Editing a nanobody against RusA

The target is the crossover junction endodeoxyribonuclease RusA.

Target sequence: MKQRFEIPYKPDSMNTHWRIAKNGGQYLSKAGREFRDNVQNYIKLYKYKTYEKSVKVKLDLYFADKRTRDLDNYFKGILDSFKGFLYVDDKQIDKIEATKHIGAGKNYFIIEVEELQ

Starting nanobody sequence: DVQLVESGGGLVQPGGSLRLSCAASGFNLSGYVLGWFRQAPGKEREFIGAINWNGGITFYAVSVKGRFTISRDNSKNTLYLQMNSLRPEDTAVYYCAATRADSTGNLSNYAYWGQGTLVTVSS

The two are predicted to dock like this:
Amino acid sequence: MKQRFEIPYKPDSMNTHWRIAKNGGQYLSKAGREFRDNVQNYIKLYKYKTYEKSVKVKLDLYFADKRTRDLDNYFKGILDSFKGFLYVDDKQIDKIEATKHIGAGKNYFIIEVEELQ
Amino acid sequence: DVQLVESGGGLVQPGGSLRLSCAASGFNLSGYVLGWFRQAPGKEREFIGAINWNGGITFYAVSVKGRFTISRDNSKNTLYLQMNSLRPEDTAVYYCAATRADSTGNLSNYAYWGQGTLVTVSS
């Protein structure tokens, strides 16, 4: 069983997703909170399922421009945003497949989550 | 026959407000996620927001967030778009669309579409 969502929002890089508080702790930046809230509110439009066992996550990241980008900078922000929604906890993620698509003319991403046997 | 019909488009000044309606006939909207899209001349159709089947959850594109409000009245089988603080770049043909709430997979594949209503924002 799998679920696939096309998210009409630009993937957020770890470089913008978190900030350092005055006490030294790490917290979500304004951009990080906006990204998380937007993607969570988007999937709440639908009757999604929360998987409780081992999952595979497939990510396709589409960037409008052709700028060089480090694909792995986008994993933590995206995967954390779906915790408690598509899966209970990030530790359920036993397999990741990811592809970036630069020069796509639009900023969006596709997340697909599939339960593994 | 199933149909969605938009109304309420027109000419409005920058900074003005306009309210669009989308009425359904031939089917009941209560099981559907309802979306608003727009297409400006020479551009691709843009998703601008959606509302879930019971009205409890709304989603807005960054370009309209804080200025536009989506609502629905299932007893009137109607979707609404309140547009405030309108700008010339909001000029477009506006479309309503409907898809089933249990539709996983390709979410850009809305099943039902209106014919569109023109909104022009100009001084």
């Amino acid at each position: 069983m799998k679920q696939r969502f096309e998210i009409p929002y630009k993937p957020d890089s770890m470089n913008t997703h978190w900030r350092i508080a005055k006490n030294g702790g790490q917290y979500l930046s304004k951009a990080g909170r906006e990204f998380r809230d937007n993607v969570q509110n988007y999937i709440k439009l639908y009757k999604y399922k929360t998987y409780e066992k081992s999952v595979k996550v497939k990510l396709d990241l589409y960037f409008a421009d052709k700028r060089t980008r480090d694909l792995d900078n986008y994993f933590k922000g995206i995967l954390d945003s779906f915790k408690g929604f598509l899966y209970v906890d990030d530790k359920q993620i036993d397999k990741i497949e990811a592809t970036k698509h630069i020069g796509a003319g639009k900023n969006y991403f596709i997340i697909e989550v599939e339960e593994l046997q | 026959d199933v149909q969605l019909v938009e109304s309420g488009g027109g000419l409005v000044q920058p900074g003005g407000s306009l309210r669009l309606s989308c009425a359904a006939s031939g089917f009941n909207l209560s099981g559907y996620v309802l979306g608003w899209f727009r297409q400006a001349p020479g551009k691709e159709r843009e998703f601008i927001g959606a509302i879930n089947w019971n009205g409890g959850i709304t989603f807005y594109a960054v370009s309209v967030k804080g200025r536009f409000t989506i609502s629905r009245d299932n007893s009137k089988n109607t979707l609404y778009l309140q547009m405030n603080s309108l700008r010339p770049e909001d000029t477009a043909v506006y479309y309503c669309a409907a898809t089933r709430a249990d539709s996983t997979g390709n979410l850009s594949n809305y099943a039902y579409w209106g014919q569109g209503t023109l909104v022009t924002v100009s001084s």

All structures and binding effects here are computed predictions, not measurements.

The binder's N52, in CDR2, rests against target L45. Does N52V affect predicted binding? It seems to: binding weakens sharply, and the starting design remains the parent, the design that receives the next edit. The mutant has no reliable pose, so its contacts cannot be read. The small polar amide may help shape the loop in a way that branched, nonpolar valine cannot.

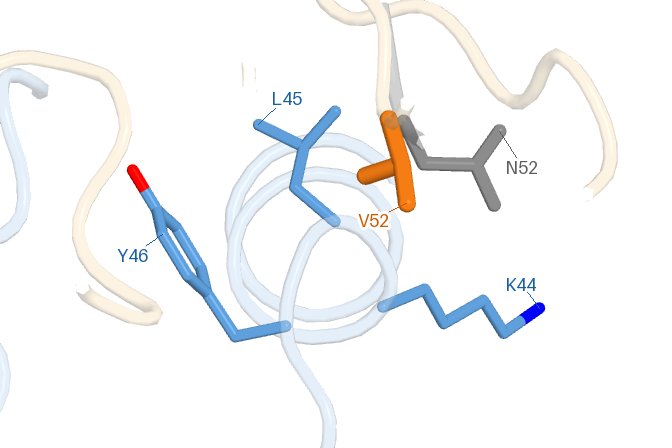
N52V laid onto the parent's pose near target K44, L45 and Y46, with the old side chain gray, the new one orange and target residues blue. Dashes in these pictures mark polar contacts in a single prediction; only those that persist from model to model count as bonds in the text.

Is N52Y, which puts an aromatic ring at that same contact with target L45, predicted to bind more strongly? No, it appears to bind far more weakly. Again the binder cannot be placed with confidence. Since both a compact and a bulky replacement fail, asparagine's particular shape and polarity probably matter.

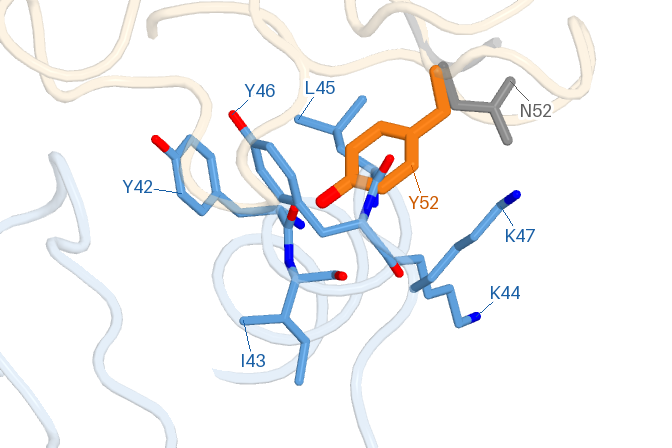
N52Y laid onto the parent's pose, with target residues Y42 through K47.

In CDR3, the binder's N106 only grazes target R4. Is N106L better, worse or a tie? Far better in predicted binding, and it becomes the parent. L106 lies against target R4, F5 and E6. The backbone of binder G105 gains hydrogen bonds to target Y42 and to the backbone of target E6, while binder L107 trades target F5 and Y46 for E6. Leucine likely covers nonpolar parts of this target strand and seats the loop for backbone pairing.

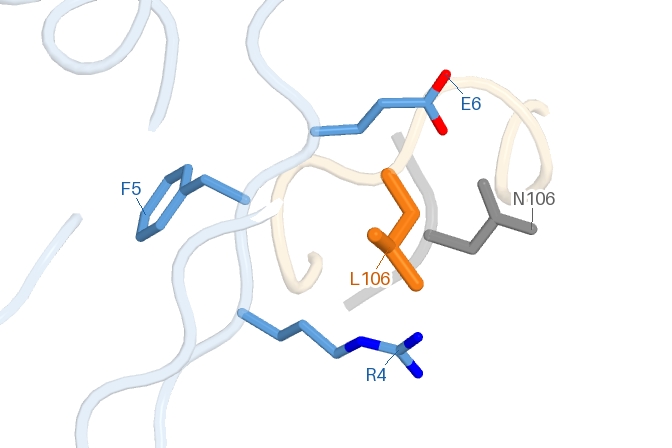
N106L beside target R4, F5 and E6.

The binder's A101, also in CDR3, packs against target K47 and shares a backbone hydrogen bond with it. Does A101G make a better, worse or equivalent binder? A much worse one, by prediction. The hydrogen bond survives, but the packing goes, as do contacts from binder V33 to target L45 and binder F47 to target P8. Alanine's methyl group may both fill space and restrain a loop that glycine leaves too flexible.

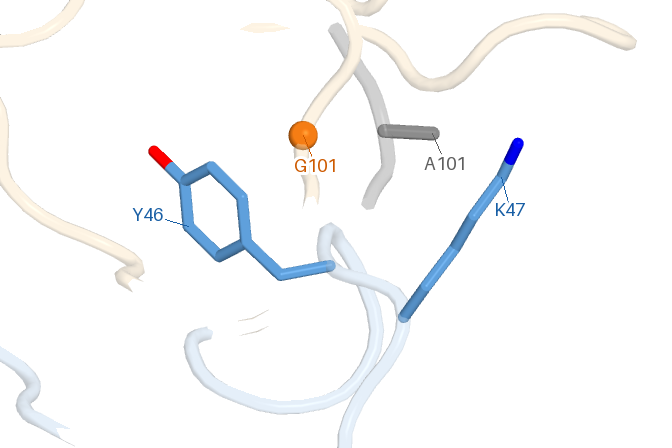
A101G beside target Y46 and K47.

In the parent, CDR2 residue F59 touches target P8, Y9, Y42 and L45. Does F59G change how the binder holds the target? It seems to: modelled binding drops steeply. G59 merely brushes target L45, and binder G105 loses its hydrogen bonds to target E6 and Y42. Removing the ring probably empties a hydrophobic patch and lets the binder shift, with effects reaching CDR3.

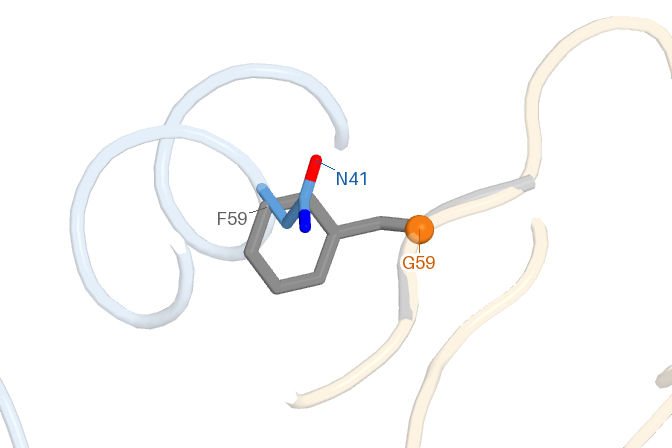
F59G near target N41, with the parent laid onto the mutant's pose.

The binder's W53, in CDR2, leans on target Y46 and K47. Is W53K predicted to bind more strongly? No, it appears comparable, and the parent keeps W53. K53 makes no lasting target contact, but binder I57 picks up target N41 and L45, and binder F59 reaches target N38. These gains may offset the losses, or the tryptophan may contribute less than its size suggests.

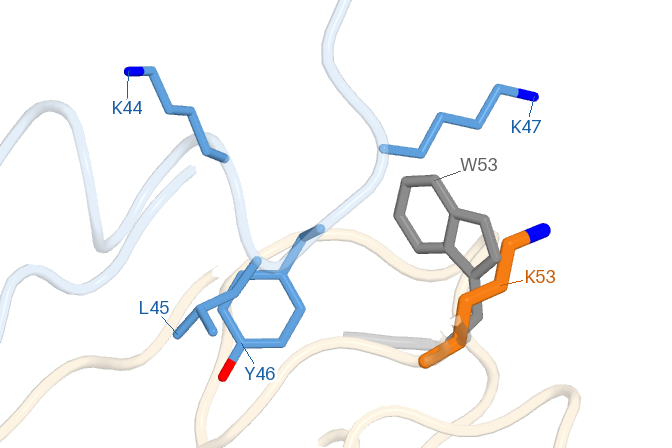
W53K with target K44, L45, Y46 and K47.

The parent's L106 lies along target R4, F5 and E6. Would you call L106P better, worse or a tie? Worse, by a large predicted margin. P106 hardly reaches target R4, and hydrogen bonds from binder G105 to target Y42 and binder K65 to target N38 disappear. Proline has less reach than leucine and constrains the backbone, either of which could spoil the fit against the strand.

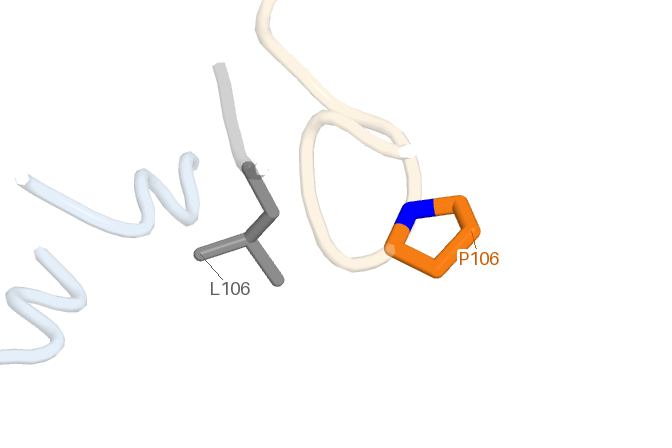
L106P with the parent laid onto the mutant's pose and no target residue near enough to draw.

The binder's T104, in CDR3, sits in faint contact with target R4 and F5. Is T104M a better, worse or equivalent binder? It is predicted to be worse. M104 does pack against target Q3 and R4, but target E6 loses both its backbone hydrogen bond with binder G105 and its contact with binder L106. The long side chain seems to gain its own contacts at its neighbors' expense.

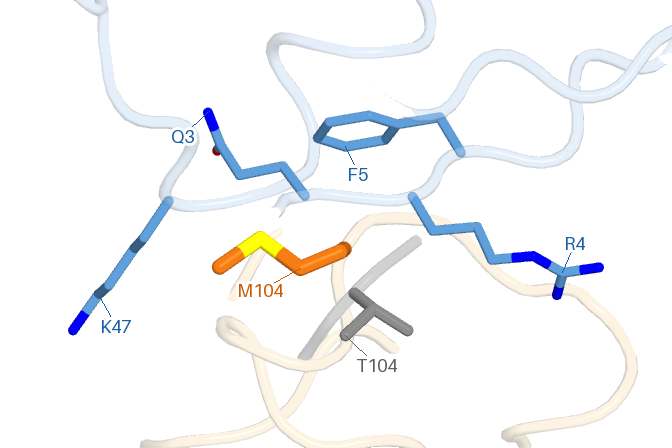
T104M with target Q3, R4, F5 and K47.

Near the start of CDR3, the binder's T99 just skims target Y46. Does T99V make a difference? It seems to: predicted binding improves, and the edit joins N106L in the parent. V99 packs against target Y46. Binder L107 gains a backbone hydrogen bond to target E6 and binder F59 reaches target N38, although binder L106 leaves target F5. Valine keeps threonine's shape while swapping a hydroxyl for a methyl, which probably suits the aromatic ring better.

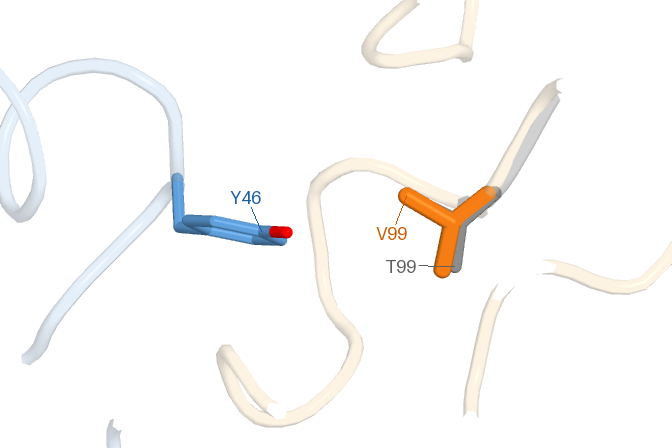
T99V beside target Y46.

Binder F59 now contacts target P8, N38, Y42 and L45. Is F59I expected to bind more strongly? No, it appears to bind much more weakly. I59 keeps target Y42 and L45 and adds N41, but misses P8 and N38, and binder K65 loses its hydrogen bond to target N38. Together with F59G, this suggests that the site needs the breadth of a flat ring as well as hydrophobicity.

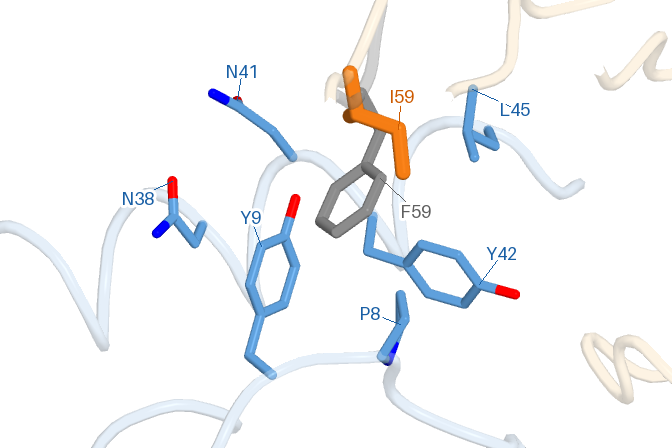
F59I among target P8, Y9, N38, N41, Y42 and L45.

The binder's D102, in CDR3, has only a glancing contact with target K47. Which fits D102L: better, worse or tie? Far worse, the prediction says. No dependable pose emerges, so contacts cannot explain the loss. Aspartate might support the loop's shape or offer a favorable charge near the target lysine, and leucine would supply neither its charge nor its hydrogen bonding.

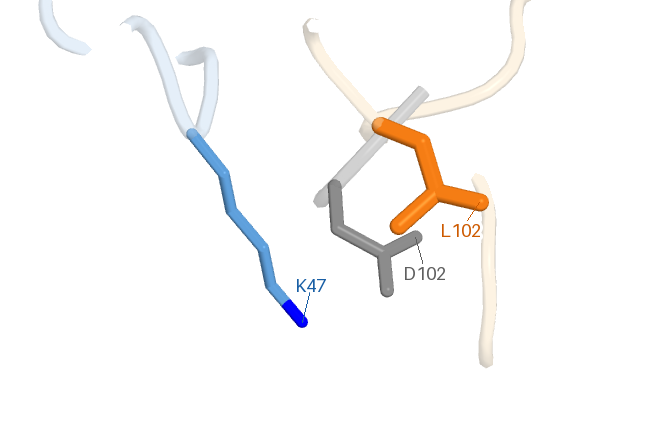
D102L near target K47.

Binder L107, in CDR3, packs against target E6 and hydrogen bonds to it through its own backbone. Does L107D give a better, worse or equivalent binder? A far worse one, as computed. D107 has no stable target contact, and binder F59 slips off target P8 and N38 while gaining Y9. Repulsion between the new carboxylate and target E6 is a plausible cause, along with the lost leucine packing.

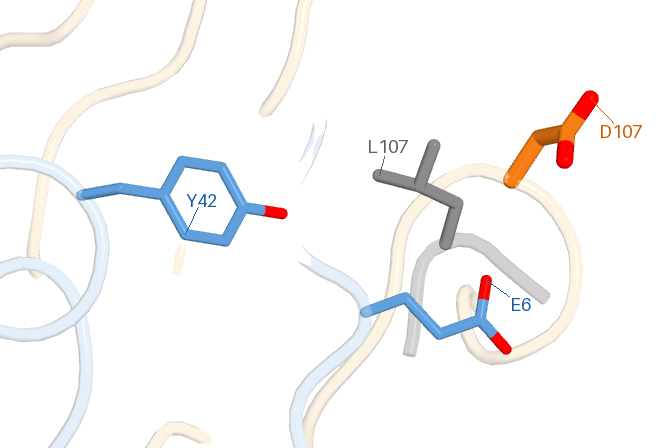
L107D with target E6 and Y42.

The binder's I51, in CDR2, scarcely meets target L45. Does I51W alter binding? Apparently so: predicted binding is much weaker. W51 finds no steady partner on the target. Despite some new contacts elsewhere, binder W53 comes off target Y46 and K47, and binder N52 exchanges its packing against target L45 for a hydrogen bond to that residue's backbone. Position 51 usually faces into a nanobody's fold, so the bulky ring may distort CDR2 from within.

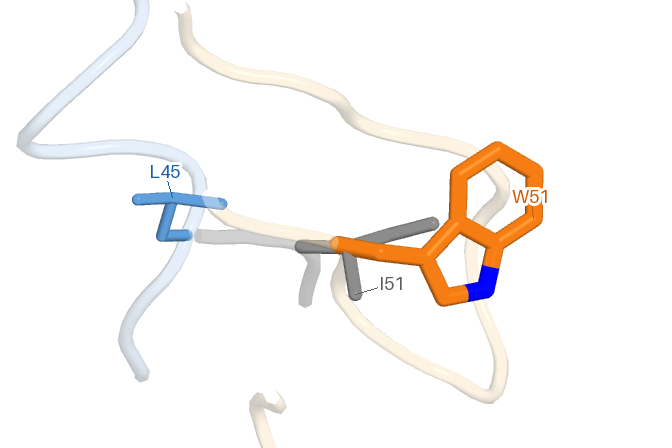
I51W near target L45.

In the current parent, L106 rests on target R4. Is L106W predicted to strengthen binding? No, it appears to weaken it greatly. W106 still rests on target R4, but binder L107 loses its backbone hydrogen bond to target E6. With asparagine and proline also faring poorly here, the position seems to favor a medium-sized hydrophobic side chain that leaves the neighboring backbone in place.

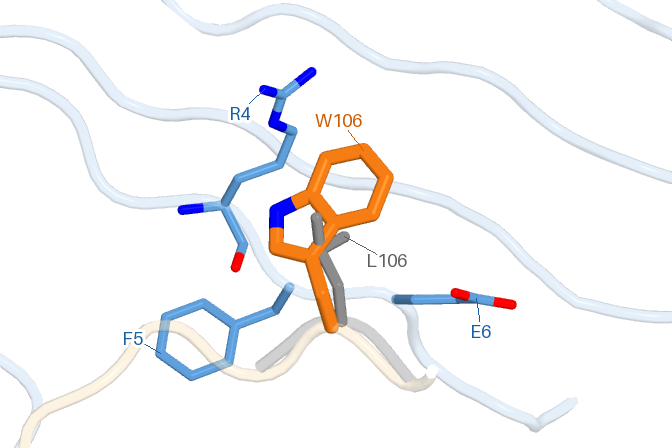
L106W beside target R4, F5 and E6.

The backbone of binder G105 hydrogen bonds to target Y42 and to the backbones of target R4 and E6. Is G105N better, worse or a tie? Much worse in modelled binding. N105 loses these bonds and only brushes target R4, while binder V99 comes off target Y46. Glycine probably allows a close approach or a backbone conformation that a side chain obstructs.

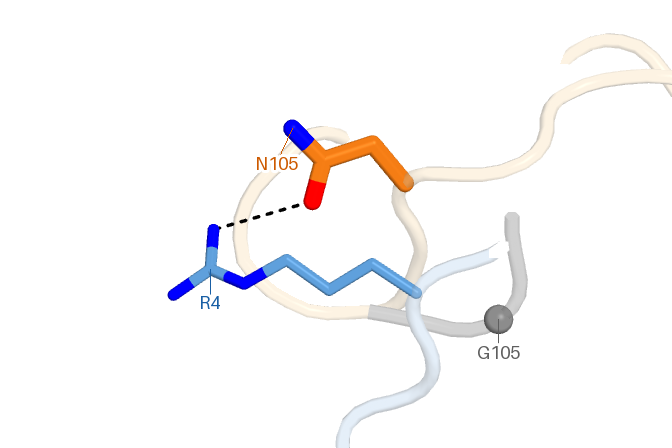
G105N near target R4, with the parent laid onto the mutant's pose.

Binder T104 now lightly touches target R4 and Y46. Would T104D be a better, worse or equivalent binder? A better one, by prediction, and the parent takes it on alongside T99V+N106L. D104 packs against target R4 and forms a salt bridge with it, leaving other contacts unchanged. Unlike methionine, the short acidic side chain apparently engages the positively charged arginine without disturbing the adjacent backbone pairing.

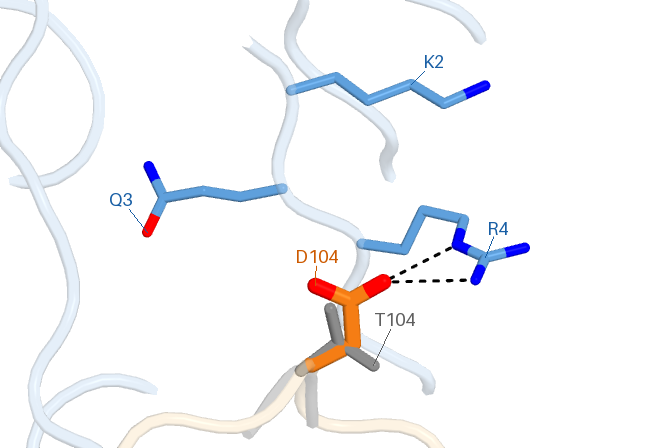
T104D with target K2, Q3 and R4.

Binder G105 still bonds through its backbone to target R4, E6 and Y42. Does G105D affect binding? It seems to: computed binding falls sharply. D105 keeps none of these hydrogen bonds and makes only marginal contact with target R4, and binder framework residues V62 and K65 lose target Y9 and N38, respectively. As with asparagine, the side chain probably does not fit, even with a charge that complements the nearby arginine.

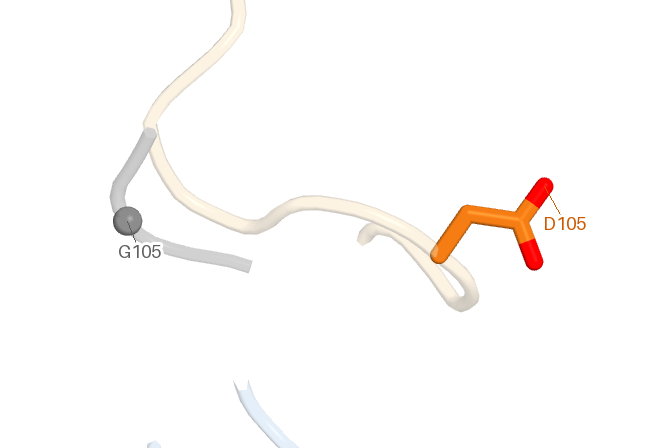
G105D with the parent laid onto the mutant's pose and no target residue within drawing range.

The binder's D102 remains at the fringe of target K47. Is D102Y predicted to bind more strongly? No, it appears to bind far more weakly. As with leucine here, the pose is too uncertain for contacts to give a reason. Both results suggest that aspartate has a structural or electrostatic role beyond its slight direct contact.

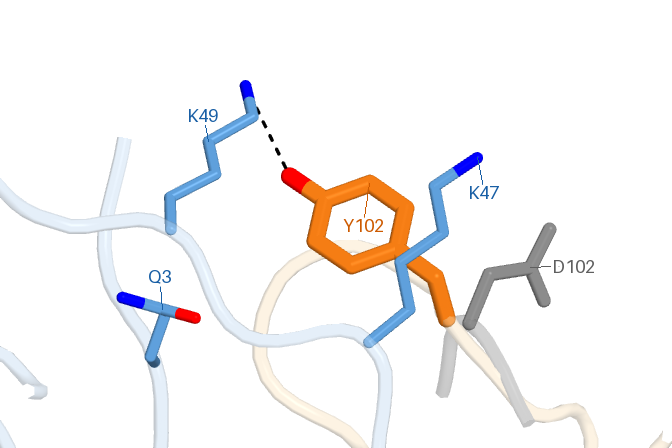
D102Y with target Q3, K47 and K49.

The best design overall is T99V+T104D+N106L. It is predicted to bind far better than the starting nanobody, and its interface is modelled with confidence.

Final sequence: DVQLVESGGGLVQPGGSLRLSCAASGFNLSGYVLGWFRQAPGKEREFIGAINWNGGITFYAVSVKGRFTISRDNSKNTLYLQMNSLRPEDTAVYYCAAVRADSDGLLSNYAYWGQGTLVTVSS

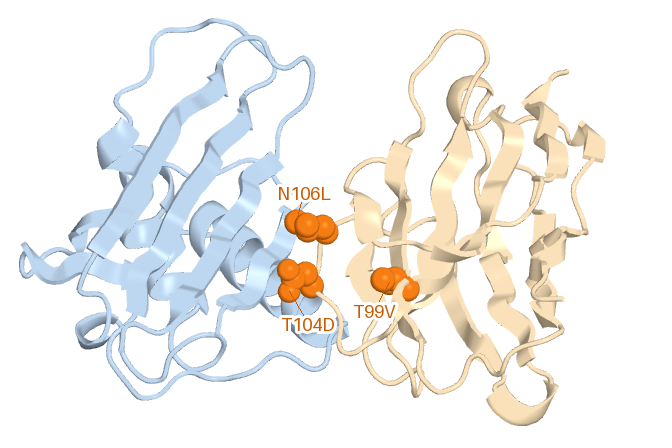
The whole final complex, with the target pale blue, the binder pale orange and the side chains that differ from the start as orange spheres.

The predictions favor a binder whose CDR3 pairs with the target strand from R4 to E6. With nanobody positions counted sequentially along the chain, as they are throughout, that means glycine at 105 for the backbone hydrogen bonds, a short acidic residue at 104 for the salt bridge to target R4, and leucines at 106 and 107 to pack against target R4 and E6.

They also favor well-fitted nonpolar cover for the target surface around P8, Y42, L45, Y46 and K47. The binder supplies it with an aromatic ring at 59, a small branched hydrophobic side chain at 99 and alanine's methyl at 101. Binder V33, F47 and A50 touch this surface too, though no mutant tests them, while W53 can give way to lysine with little predicted change.

The predictions argue against adding a side chain at binder position 105, removing the ring at 59 or the methyl at 101, and placing methionine at 104, proline or tryptophan at 106, or an acid at 107 beside target E6. They also favor keeping binder I51, N52 and D102: these touch little of the target, yet every replacement tried there carries a large cost in predicted binding.